# Side-chain swaps in a minibinder against ribosomal RNA large subunit methyltransferase H

The starting design was an 85-residue, three-helix minibinder that sat against ribosomal RNA large subunit methyltransferase H from Bacteroidota, mainly through helices 1 and 3.

Target sequence: MEIELLCIGKTDKTFWSEALKDYEKRINYYIKFSITYISKIKLSKKISPKKIKEEEAKIFFQKLRSNDEVILLDEKGKNFNSINFAKELEKKISNRKKKLIFLIGGAYGFSDKIYDKFSSQLSLSKMTFSHQMVRLFFCEQLYRAFTIINNHPYHNK

Starting binder: GNPADKVTEEEKQEGLAEARRDLAIVRDELAKTTDPGERADLEEMLALLEKIYSGFENDEGTKKTFLRLILRLFYAFVRYVARQQ

Folding the sequences together gives this model.
């Protein structure tokens, strides 16, 4: 079982990359985990938010396989506390034949084509920040879920 | 300091844009929040974001100092979310 976070825009050239690398190491202690960055679409002309979302969706579809289990990170998704997220995660990782992929959309969110294809949606909190903070918070919640699954006290409080 | 720890112009512009967006989000949430504990967490986030924005705007700080502020912001957010659970 392998988990991947797939997101728009590189972190390697920002202040956030070192924090994300630290979480990646900690999560990899429990399970194979990677963060994959899709390049932002560079636009020389005025292009609508709708068109940007559609181009992002094409890139997402290119990276996804038919056997992948995909969960959208979206404020409209199911909100779990840390214990319930750990329980759901444990159920999903028992299926050793599937790669589990979490998607974070770009600045304008997901296209309708993404929503039409993928019905599983997760909300990490009622309030969401920039895409960089969302990435870091996802990693925190994922790490915490694994500490709960493995009975570590990290999640206490 | 270390010259390699200097903020580039590209990093500055991205940092300003992200801080500006996050300030708006926190301000909007604070306007809707009445719980004193939640308000205190949101006010801490706001103060940290104002420091980050000012630091970028005034060319004050290194990559390391901004990382420290960002991690403090992040942990304040983690506490805020935990309070709601």
């Amino acid at each position: 079982m392998e988990i991947e976070l797939l997101c728009i825009g590189k972190t390697d050239k920002t202040f956030w990359s070192e924090a994300l690398k630290d979480y990646e190491k900690r999560i990899n202690y429990y399970i194979k985990f990677s963060i994959t960055y899709i390049s932002k679409i560079k636009l020389s002309k005025k292009i609508s938010p709708k068109k940007i979302k559609e181009e992002e969706a094409k890139i997402f579809f290119q990276k996804l396989r038919s056997n992948d289990e995909v969960i959208l990170l979206d404020e409209k998704g199911k909100n779990f506390n840390s214990i319930n997220f750990a329980k759901e995660l444990e159920k999903k990782i028992s299926n050793r034949k599937k790669k589990l992929i979490f998607l974070i959309g770009g600045a304008y969110g997901f296209s309708d084509k993404i929503y039409d294809k993928f019905s599983s949606q997760l909300s990490l909190s009622k309030m969401t920040f920039s895409h960089q903070m969302v990435r870091l918070f996802f990693c925190e919640q994922l790490y915490r879920a694994f500490t709960i699954i493995n009975n570590h006290p990290y999640h206490n409080k | 300091g270390n010259p390699a720890d200097k903020v580039t112009e590209e990093e500055k512009q991205e940092g300003l844009a992200e801080a500006r967006r996050d300030l708006a989000i926190v301000r909007d949430e604070l306007a809707k929040t009445t719980d004193p504990g939640e308000r205190a967490d949101l006010e801490e986030m706001l103060a940290l974001l104002e420091k980050i924005y000012s630091g970028f705007e005034n060319d004050e700080g290194t990559k390391k100092t901004f990382l420290r502020l960002i991690l403090r912001l992040f942990y304040a957010f983690v506490r805020y979310v935990a309070r709601q659970q």

Binder helix 1 lay along the target loop from Met127 to Ser130, supported by helix 2. Helix 3 covered target Phe15 and Trp16 near its beginning, then crossed a hydrophobic patch formed by target Met133, Leu136 and Phe137.

All structures here were predicted, and the binding changes were computed from them rather than measured. Each trial was compared with the parent sequence, meaning the best design up to that point.

## Trial 1: Lys63→Arg

Lys63→Arg improved predicted binding and was carried forward. Both side chains rested against target Phe15 from helix 3. Arginine's flat guanidinium group may suit an aromatic ring better than lysine's amine, although it found no new partner.

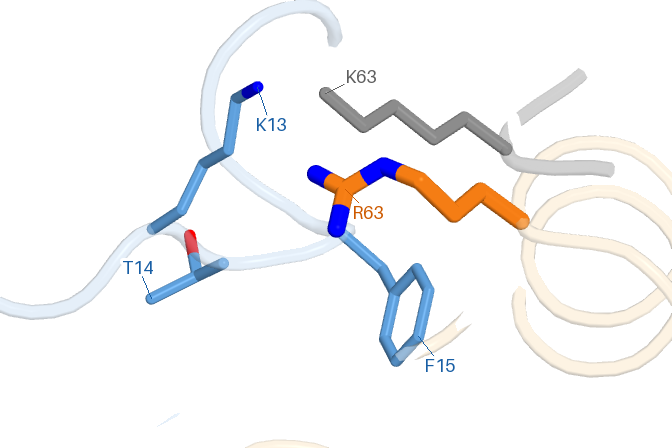
Lys63→Arg near target Lys13, Thr14 and Phe15, with the old side chain gray, the new one orange and target residues blue. Here and below, any dashes link polar atoms that lie close in one sampled model; the description keeps to bonds found in a majority of the models.

## Trial 2: Leu71→Ile + Phe77→Trp

Leu71→Ile + Phe77→Trp was inferior by the score. On helix 3, Leu71 had grazed target Ala19 and Leu136, while isoleucine made no lasting contact. Trp77 kept target Met127, Phe129, Met133 and Phe137 but lost Ser125. The larger ring may have fitted poorly, though either swap could have been responsible.

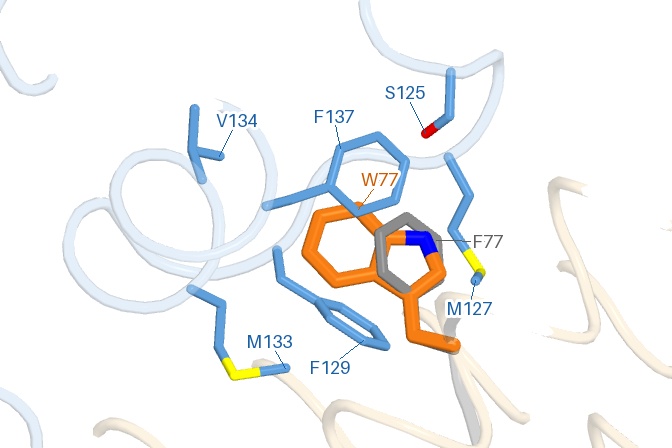
Phe77→Trp among target Ser125, Met127, Phe129, Met133 and Phe137.

## Trial 3: Arg21→Ile + Ile25→Thr

Arg21→Ile + Ile25→Thr was predicted to boost binding, and both helix 1 swaps entered the parent sequence. Ile25 had touched only target Met127. Threonine also reached Thr128 and Phe129 and hydrogen-bonded to the Thr128 backbone. Ile21 brushed the same loop, where arginine had had no stable partner, and binder Asp22 gained a hydrogen bond to target Ser130.

Exposed loop backbone offers partners for a small hydroxyl side chain, which plausibly contributed, but neither swap was tested alone.

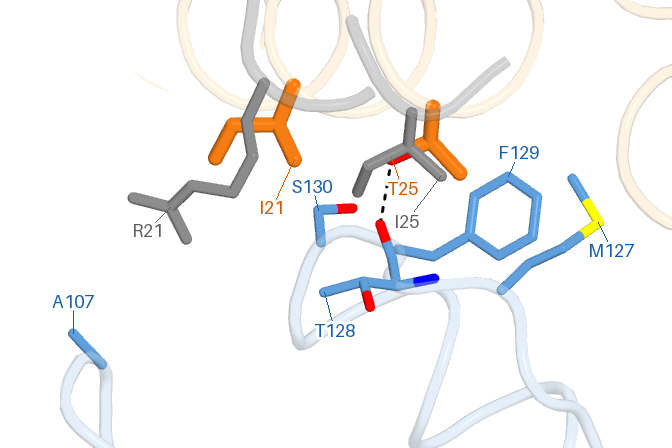
Arg21→Ile + Ile25→Thr beside target Met127, Thr128, Phe129 and Ser130.

## Trial 4: Glu18→Ile

Predicted binding was reduced by Glu18→Ile in binder helix 1. Isoleucine retained glutamate's contacts with target Ser130 and Gln132 and added Trp16, so the contacts did not explain the decline.

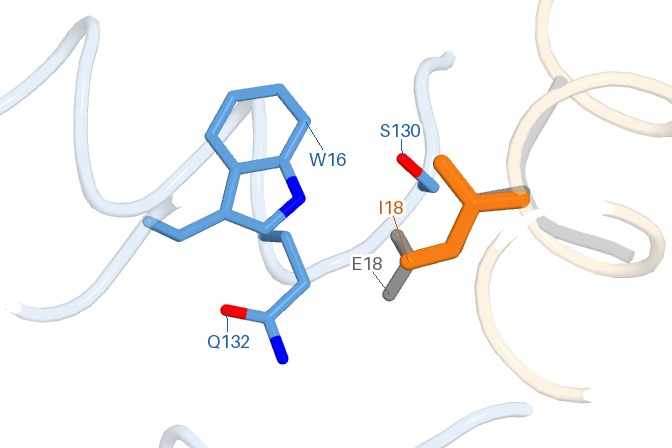
Binder Glu18→Ile with target Trp16, Ser130 and Gln132.

## Trial 5: Phe77→His

Phe77→His left predicted binding about unchanged and was not adopted. Histidine preserved the packing against target Ser125, Phe129 and Phe137 and added a hydrogen bond to Ser125. Losses elsewhere, including the bond from binder Gln85 to target Ser82, may have offset that addition.

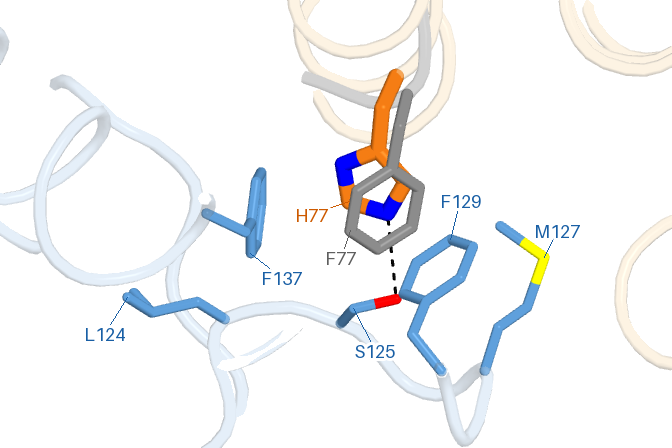
Phe77→His near target Ser125, Phe129 and Phe137, with the old binder laid onto the new pose.

## Trial 6: Leu71→Phe

Leu71→Phe was expected to hurt binding badly. Leucine had only skimmed target Ala19, whereas phenylalanine pressed against it. There may have been too little room for a rigid ring beside that target helix, though the contacts alone did not account for so large a drop.

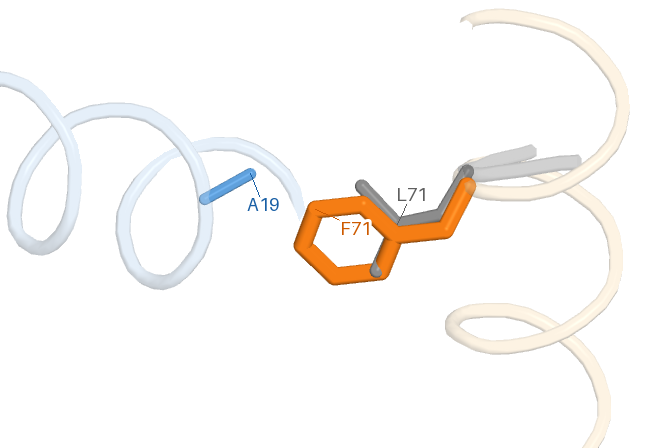
Leu71→Phe opposite target Ala19.

## Trial 7: Asp22→Arg + Arg63→Val + Val78→Trp + Val81→Leu

Asp22→Arg + Arg63→Val + Val78→Trp + Val81→Leu was far inferior by the score. The variant could not be placed reliably, so its contacts were unknown. In the parent sequence, Asp22 had hydrogen-bonded to target Ser130, Arg63 had met target Phe15, and both valines had touched target Phe137. Reversing a charge while enlarging the valines could have disrupted several regions at once.

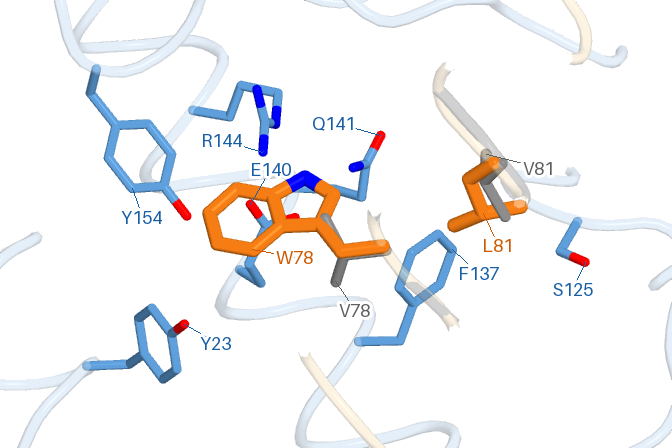
Val78→Trp + Val81→Leu near target Phe137, Glu140 and Arg144, with the variant laid onto the earlier design's pose.

## Trial 8: Arg63→Lys + Ile70→Asp

Arg63→Lys + Ile70→Asp was predicted to diminish binding. Both helix 3 positions lost target Phe15, as did binder Val7 and Glu11, although Asp70 still touched target Trp16. Lysine undid the first trial's swap, and a carboxylate was probably a poor replacement for isoleucine against aromatic rings.

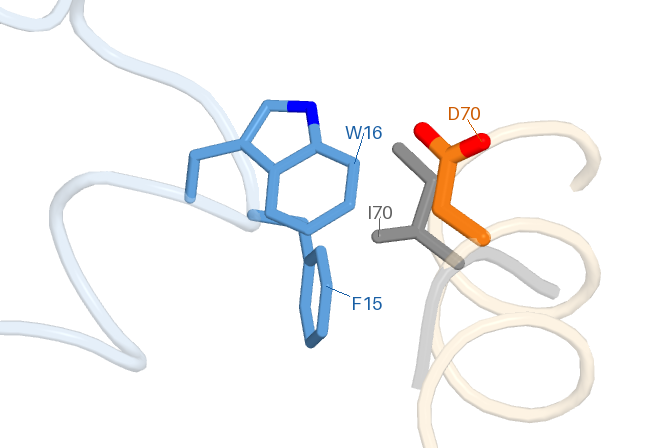
Ile70→Asp beside target Phe15 and Trp16.

## Trial 9: Glu18→Thr + Ile21→Tyr + Val78→Tyr + Gln85→Ile

With Glu18→Thr + Ile21→Tyr + Val78→Tyr + Gln85→Ile, predicted binding was sharply reduced. Thr18 traded target Ser130 and Gln132 for Trp16, while Tyr21 settled against target Phe129 and Ser130. Tyr78 left target Phe137 and Glu140 for Arg144 and a hydrogen bond to Ser82. At the binder's end, Ile85 could not keep glutamine's bonds to that serine. The new contacts apparently failed to repay the losses, but no single swap could be blamed.

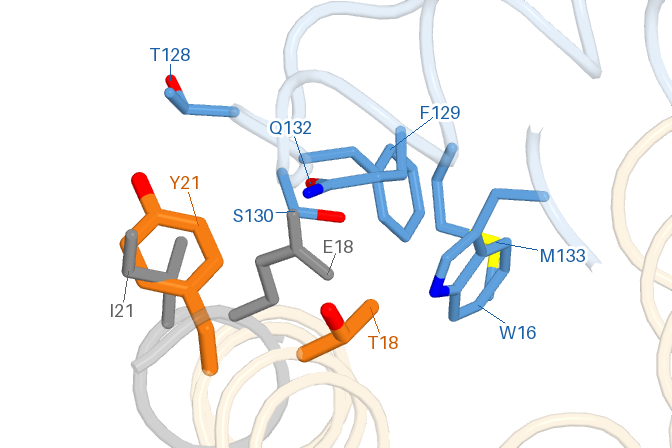
Glu18→Thr + Ile21→Tyr near target Trp16, Phe129, Ser130 and Gln132.

## Trial 10: Pro3→Ala + Asp22→Glu + Thr25→Ile + Ile70→Gln

Pro3→Ala + Asp22→Glu + Thr25→Ile + Ile70→Gln was predicted to diminish binding greatly. Position 3 stayed off the interface. The longer Glu22 kept the bond to the target Ser130 backbone but lost the one to its side chain. Ile25 gave up the bond to target Thr128, and Gln70 lost target Phe15. Damage to both loop recognition and aromatic packing probably added up.

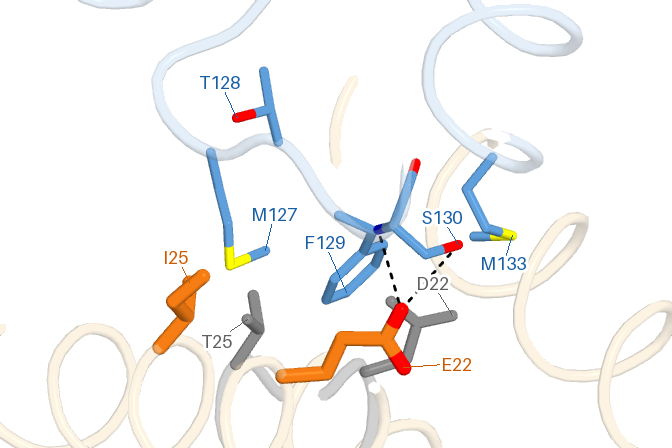
Asp22→Glu + Thr25→Ile along target Met127, Thr128, Phe129 and Ser130.

## Trial 11: Leu67→Ile

Leu67→Ile was superior by the score and joined the parent sequence. Leucine had made only glancing contact with target Phe15 and Glu18. Isoleucine sat firmly against Phe15, and binder Tyr75, farther along helix 3, gained a hydrogen bond to target Tyr23. Since the two side chains are isomers, the benefit likely came from shape, with branching closer to the backbone.

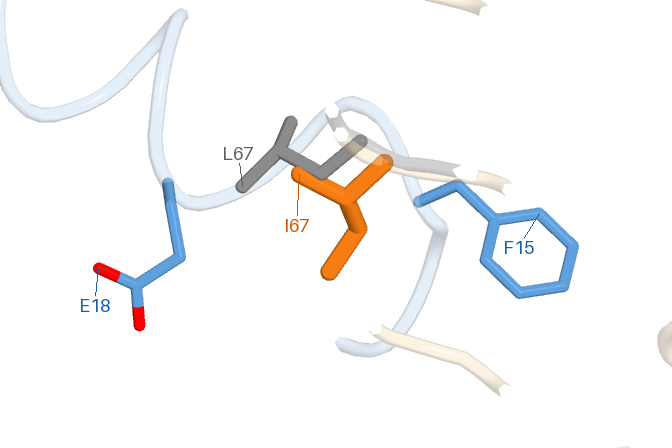
Leu67→Ile next to target Phe15 and Glu18.

## Trial 12: Glu18→Ile

On the updated parent sequence, Glu18→Ile was again expected to hurt. Binder Glu18 now had a hydrogen bond to target Trp16, which isoleucine replaced with simple packing while keeping Ser130 and Gln132. Binder Tyr75 also lost its bond to target Tyr23. These polar losses may have mattered, though trial 4 had declined without them.

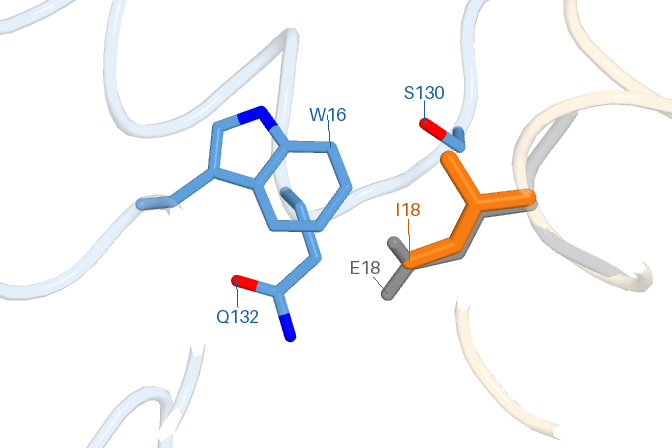
Binder Glu18→Ile facing target Trp16, Ser130 and Gln132.

## Trial 13: Glu18→Ile + Leu73→Val

Glu18→Ile + Leu73→Val reduced predicted binding. The hydrogen bonds to target Trp16 and Tyr23 disappeared again, and Ile18 also lost target Ser130. On helix 3, the shorter Val73 scarcely reached target Met133, which leucine had covered. Because Ile18 was unfavorable alone, valine's own effect remained unclear.

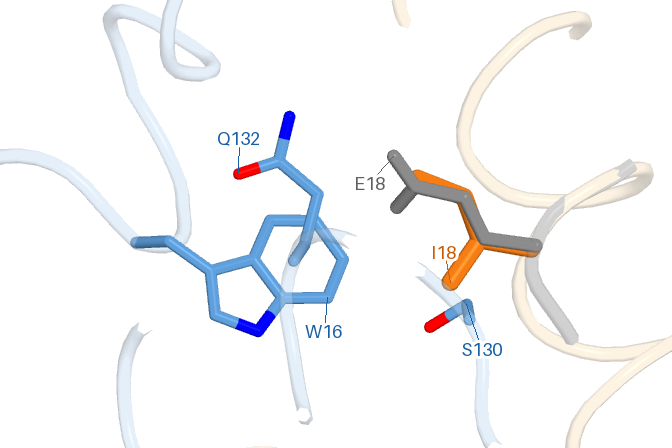
Binder Glu18→Ile amid target Trp16, Ser130 and Gln132.

## Trial 14: Phe74→Leu

Predicted binding was essentially the same with Phe74→Leu, so the parent sequence stood. From the middle of helix 3, leucine reached the same target residues as phenylalanine: Tyr23, Leu136, Phe137 and Glu140. This patch did not appear to require an aromatic partner.

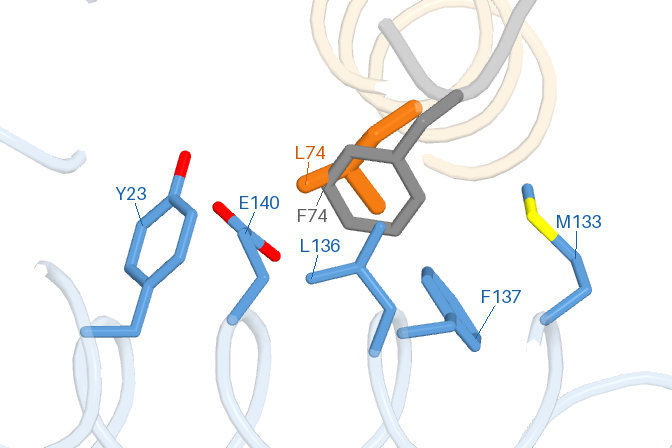
Phe74→Leu against target Tyr23, Leu136, Phe137 and Glu140.

## Trial 15: Phe74→Glu

Phe74→Glu came out inferior by the score. Glutamate kept target Leu136, lost Tyr23 and Phe137, and brought its negative charge close to target Glu140. Repulsion and lost hydrophobic packing would explain why it fared worse where leucine had been tolerated.

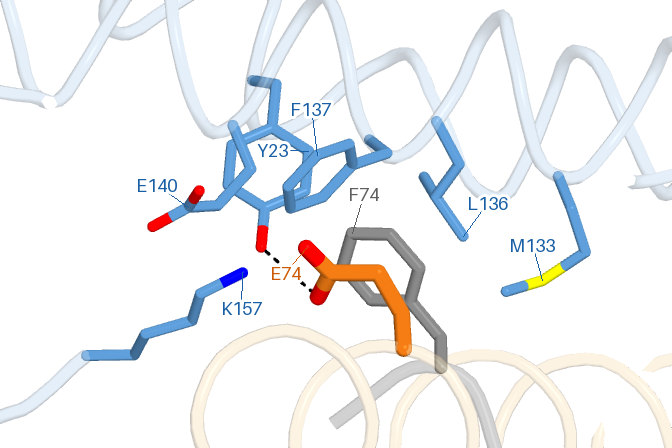
Phe74→Glu near target Tyr23, Leu136, Phe137 and Glu140.

## Trial 16: Glu11→Phe

Glu11→Phe greatly reduced predicted binding. Glutamate, on helix 1, had lain against target Phe15, but phenylalanine met target Asp12 instead and the binder shifted. Binder Val7 and Ile67 also lost Phe15. New contacts with target Trp16 apparently could not make up for disturbing that cluster.

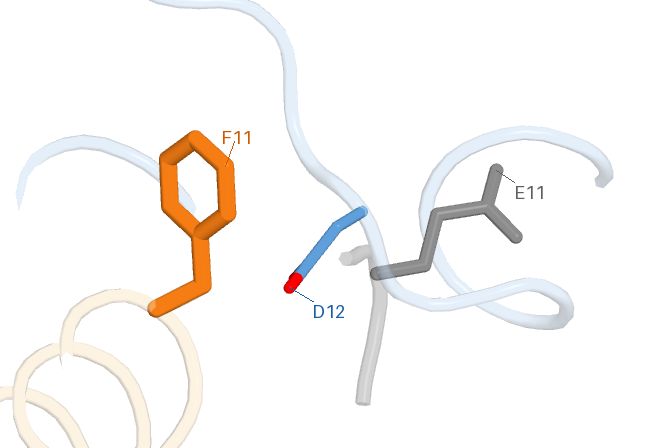
Glu11→Phe by target Asp12, with the old binder laid onto the new pose.

## Trial 17: Ile21→Leu + Glu29→Val + Arg63→Val + Phe74→Ile

Ile21→Leu + Glu29→Val + Arg63→Val + Phe74→Ile was expected to hurt binding. Leu21 and Val29 kept target Ser130 and Met127, respectively. Val63 moved from target Phe15 to target Glu18, and Ile74 lost target Tyr23. Binder Val7 and Glu11 also left Phe15, with Glu11 ending up near the like-charged target Asp12. Uncovering Phe15 was one plausible cause among several.

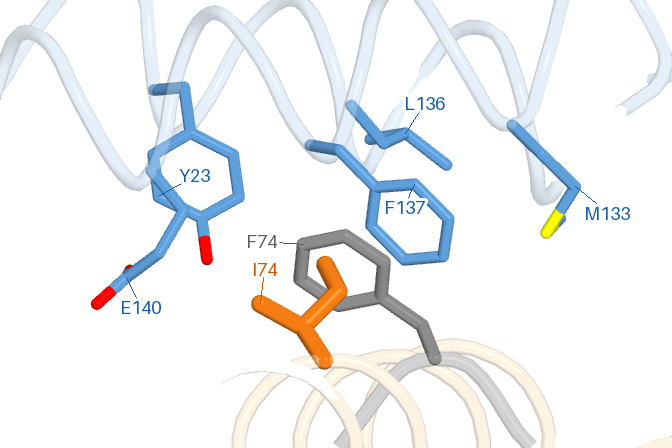
Phe74→Ile with target Tyr23, Leu136, Phe137 and Glu140.

## Trial 18: Glu18→Ile + Phe56→Leu + Phe74→Leu + Phe77→Leu

Glu18→Ile + Phe56→Leu + Phe74→Leu + Phe77→Leu improved predicted binding, and all four swaps were kept. Ile18 gave up target Ser130 and the hydrogen bond to Trp16, packing against Thr14, Trp16 and Gln132. Leu56, on helix 2, retained target Phe15. Leu74 added target Met133 to phenylalanine's partners, while Leu77 kept target Phe129 and Phe137 but released Met127.

Alone, Ile18 had been unfavorable and Leu74 neutral. The smaller leucines may have let the helices settle differently, or the swaps at 56 and 77 may have outweighed a continuing cost at 18.

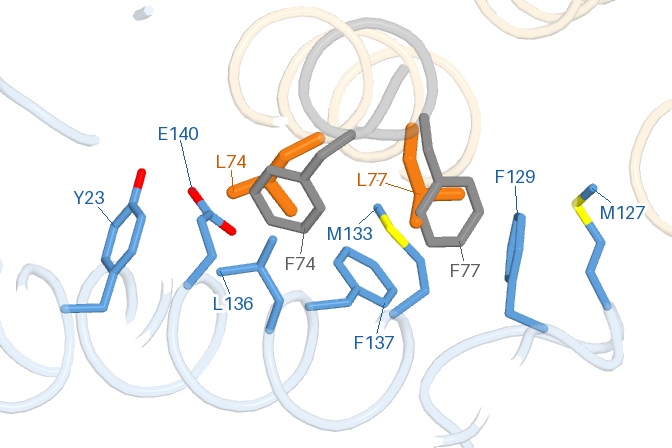
Phe74→Leu + Phe77→Leu among target Tyr23, Phe129, Met133, Leu136 and Phe137.

## The resulting design

The trial 18 design was the best overall and far superior to the start by the score, with a confidently predicted interface. It carried Glu18→Ile + Arg21→Ile + Ile25→Thr + Phe56→Leu + Lys63→Arg + Leu67→Ile + Phe74→Leu + Phe77→Leu.

Final binder: GNPADKVTEEEKQEGLAIARIDLATVRDELAKTTDPGERADLEEMLALLEKIYSGLENDEGTRKTFIRLILRLLYALVRYVARQQ

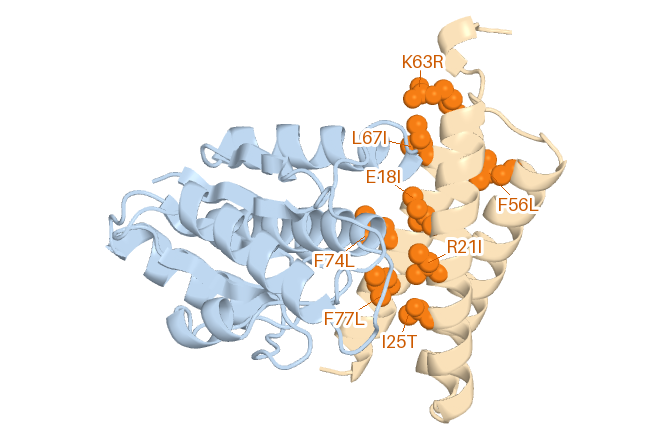
The whole final complex, with the target pale blue, the binder pale orange and side chains that differ from the start as orange spheres.

## What this target wants from a binder

Around target Phe15 and Trp16, the predictions favored close, largely nonpolar packing. Binder Arg63 and Ile67 each helped as single swaps, within a cluster that included Val7, Glu11, Leu56, Phe66 and Ile70. Variants that stripped contacts from Phe15 consistently fared worse.

Along the target loop from Met127 to Ser130, they favored short hydrogen-bonding side chains, binder Asp22 and Thr25, with hydrophobic neighbors such as Ile21 and Val26. That evidence came from combined swaps.

Over target Met133, Leu136 and Phe137, they favored moderately sized hydrophobic residues: leucines at binder positions 73, 74 and 77, and valines at 78 and 81. Binder Tyr75 and Gln85 supplied hydrogen bonds at the edges.

The predictions disfavored phenylalanine at binder positions 11 and 71 and an acid at 74. Variants with polar residues at 70 or bulky rings at 78 also lost ground, though always alongside other swaps. Isoleucine at 18 was part of a favored design only together with the leucines at 56, 74 and 77.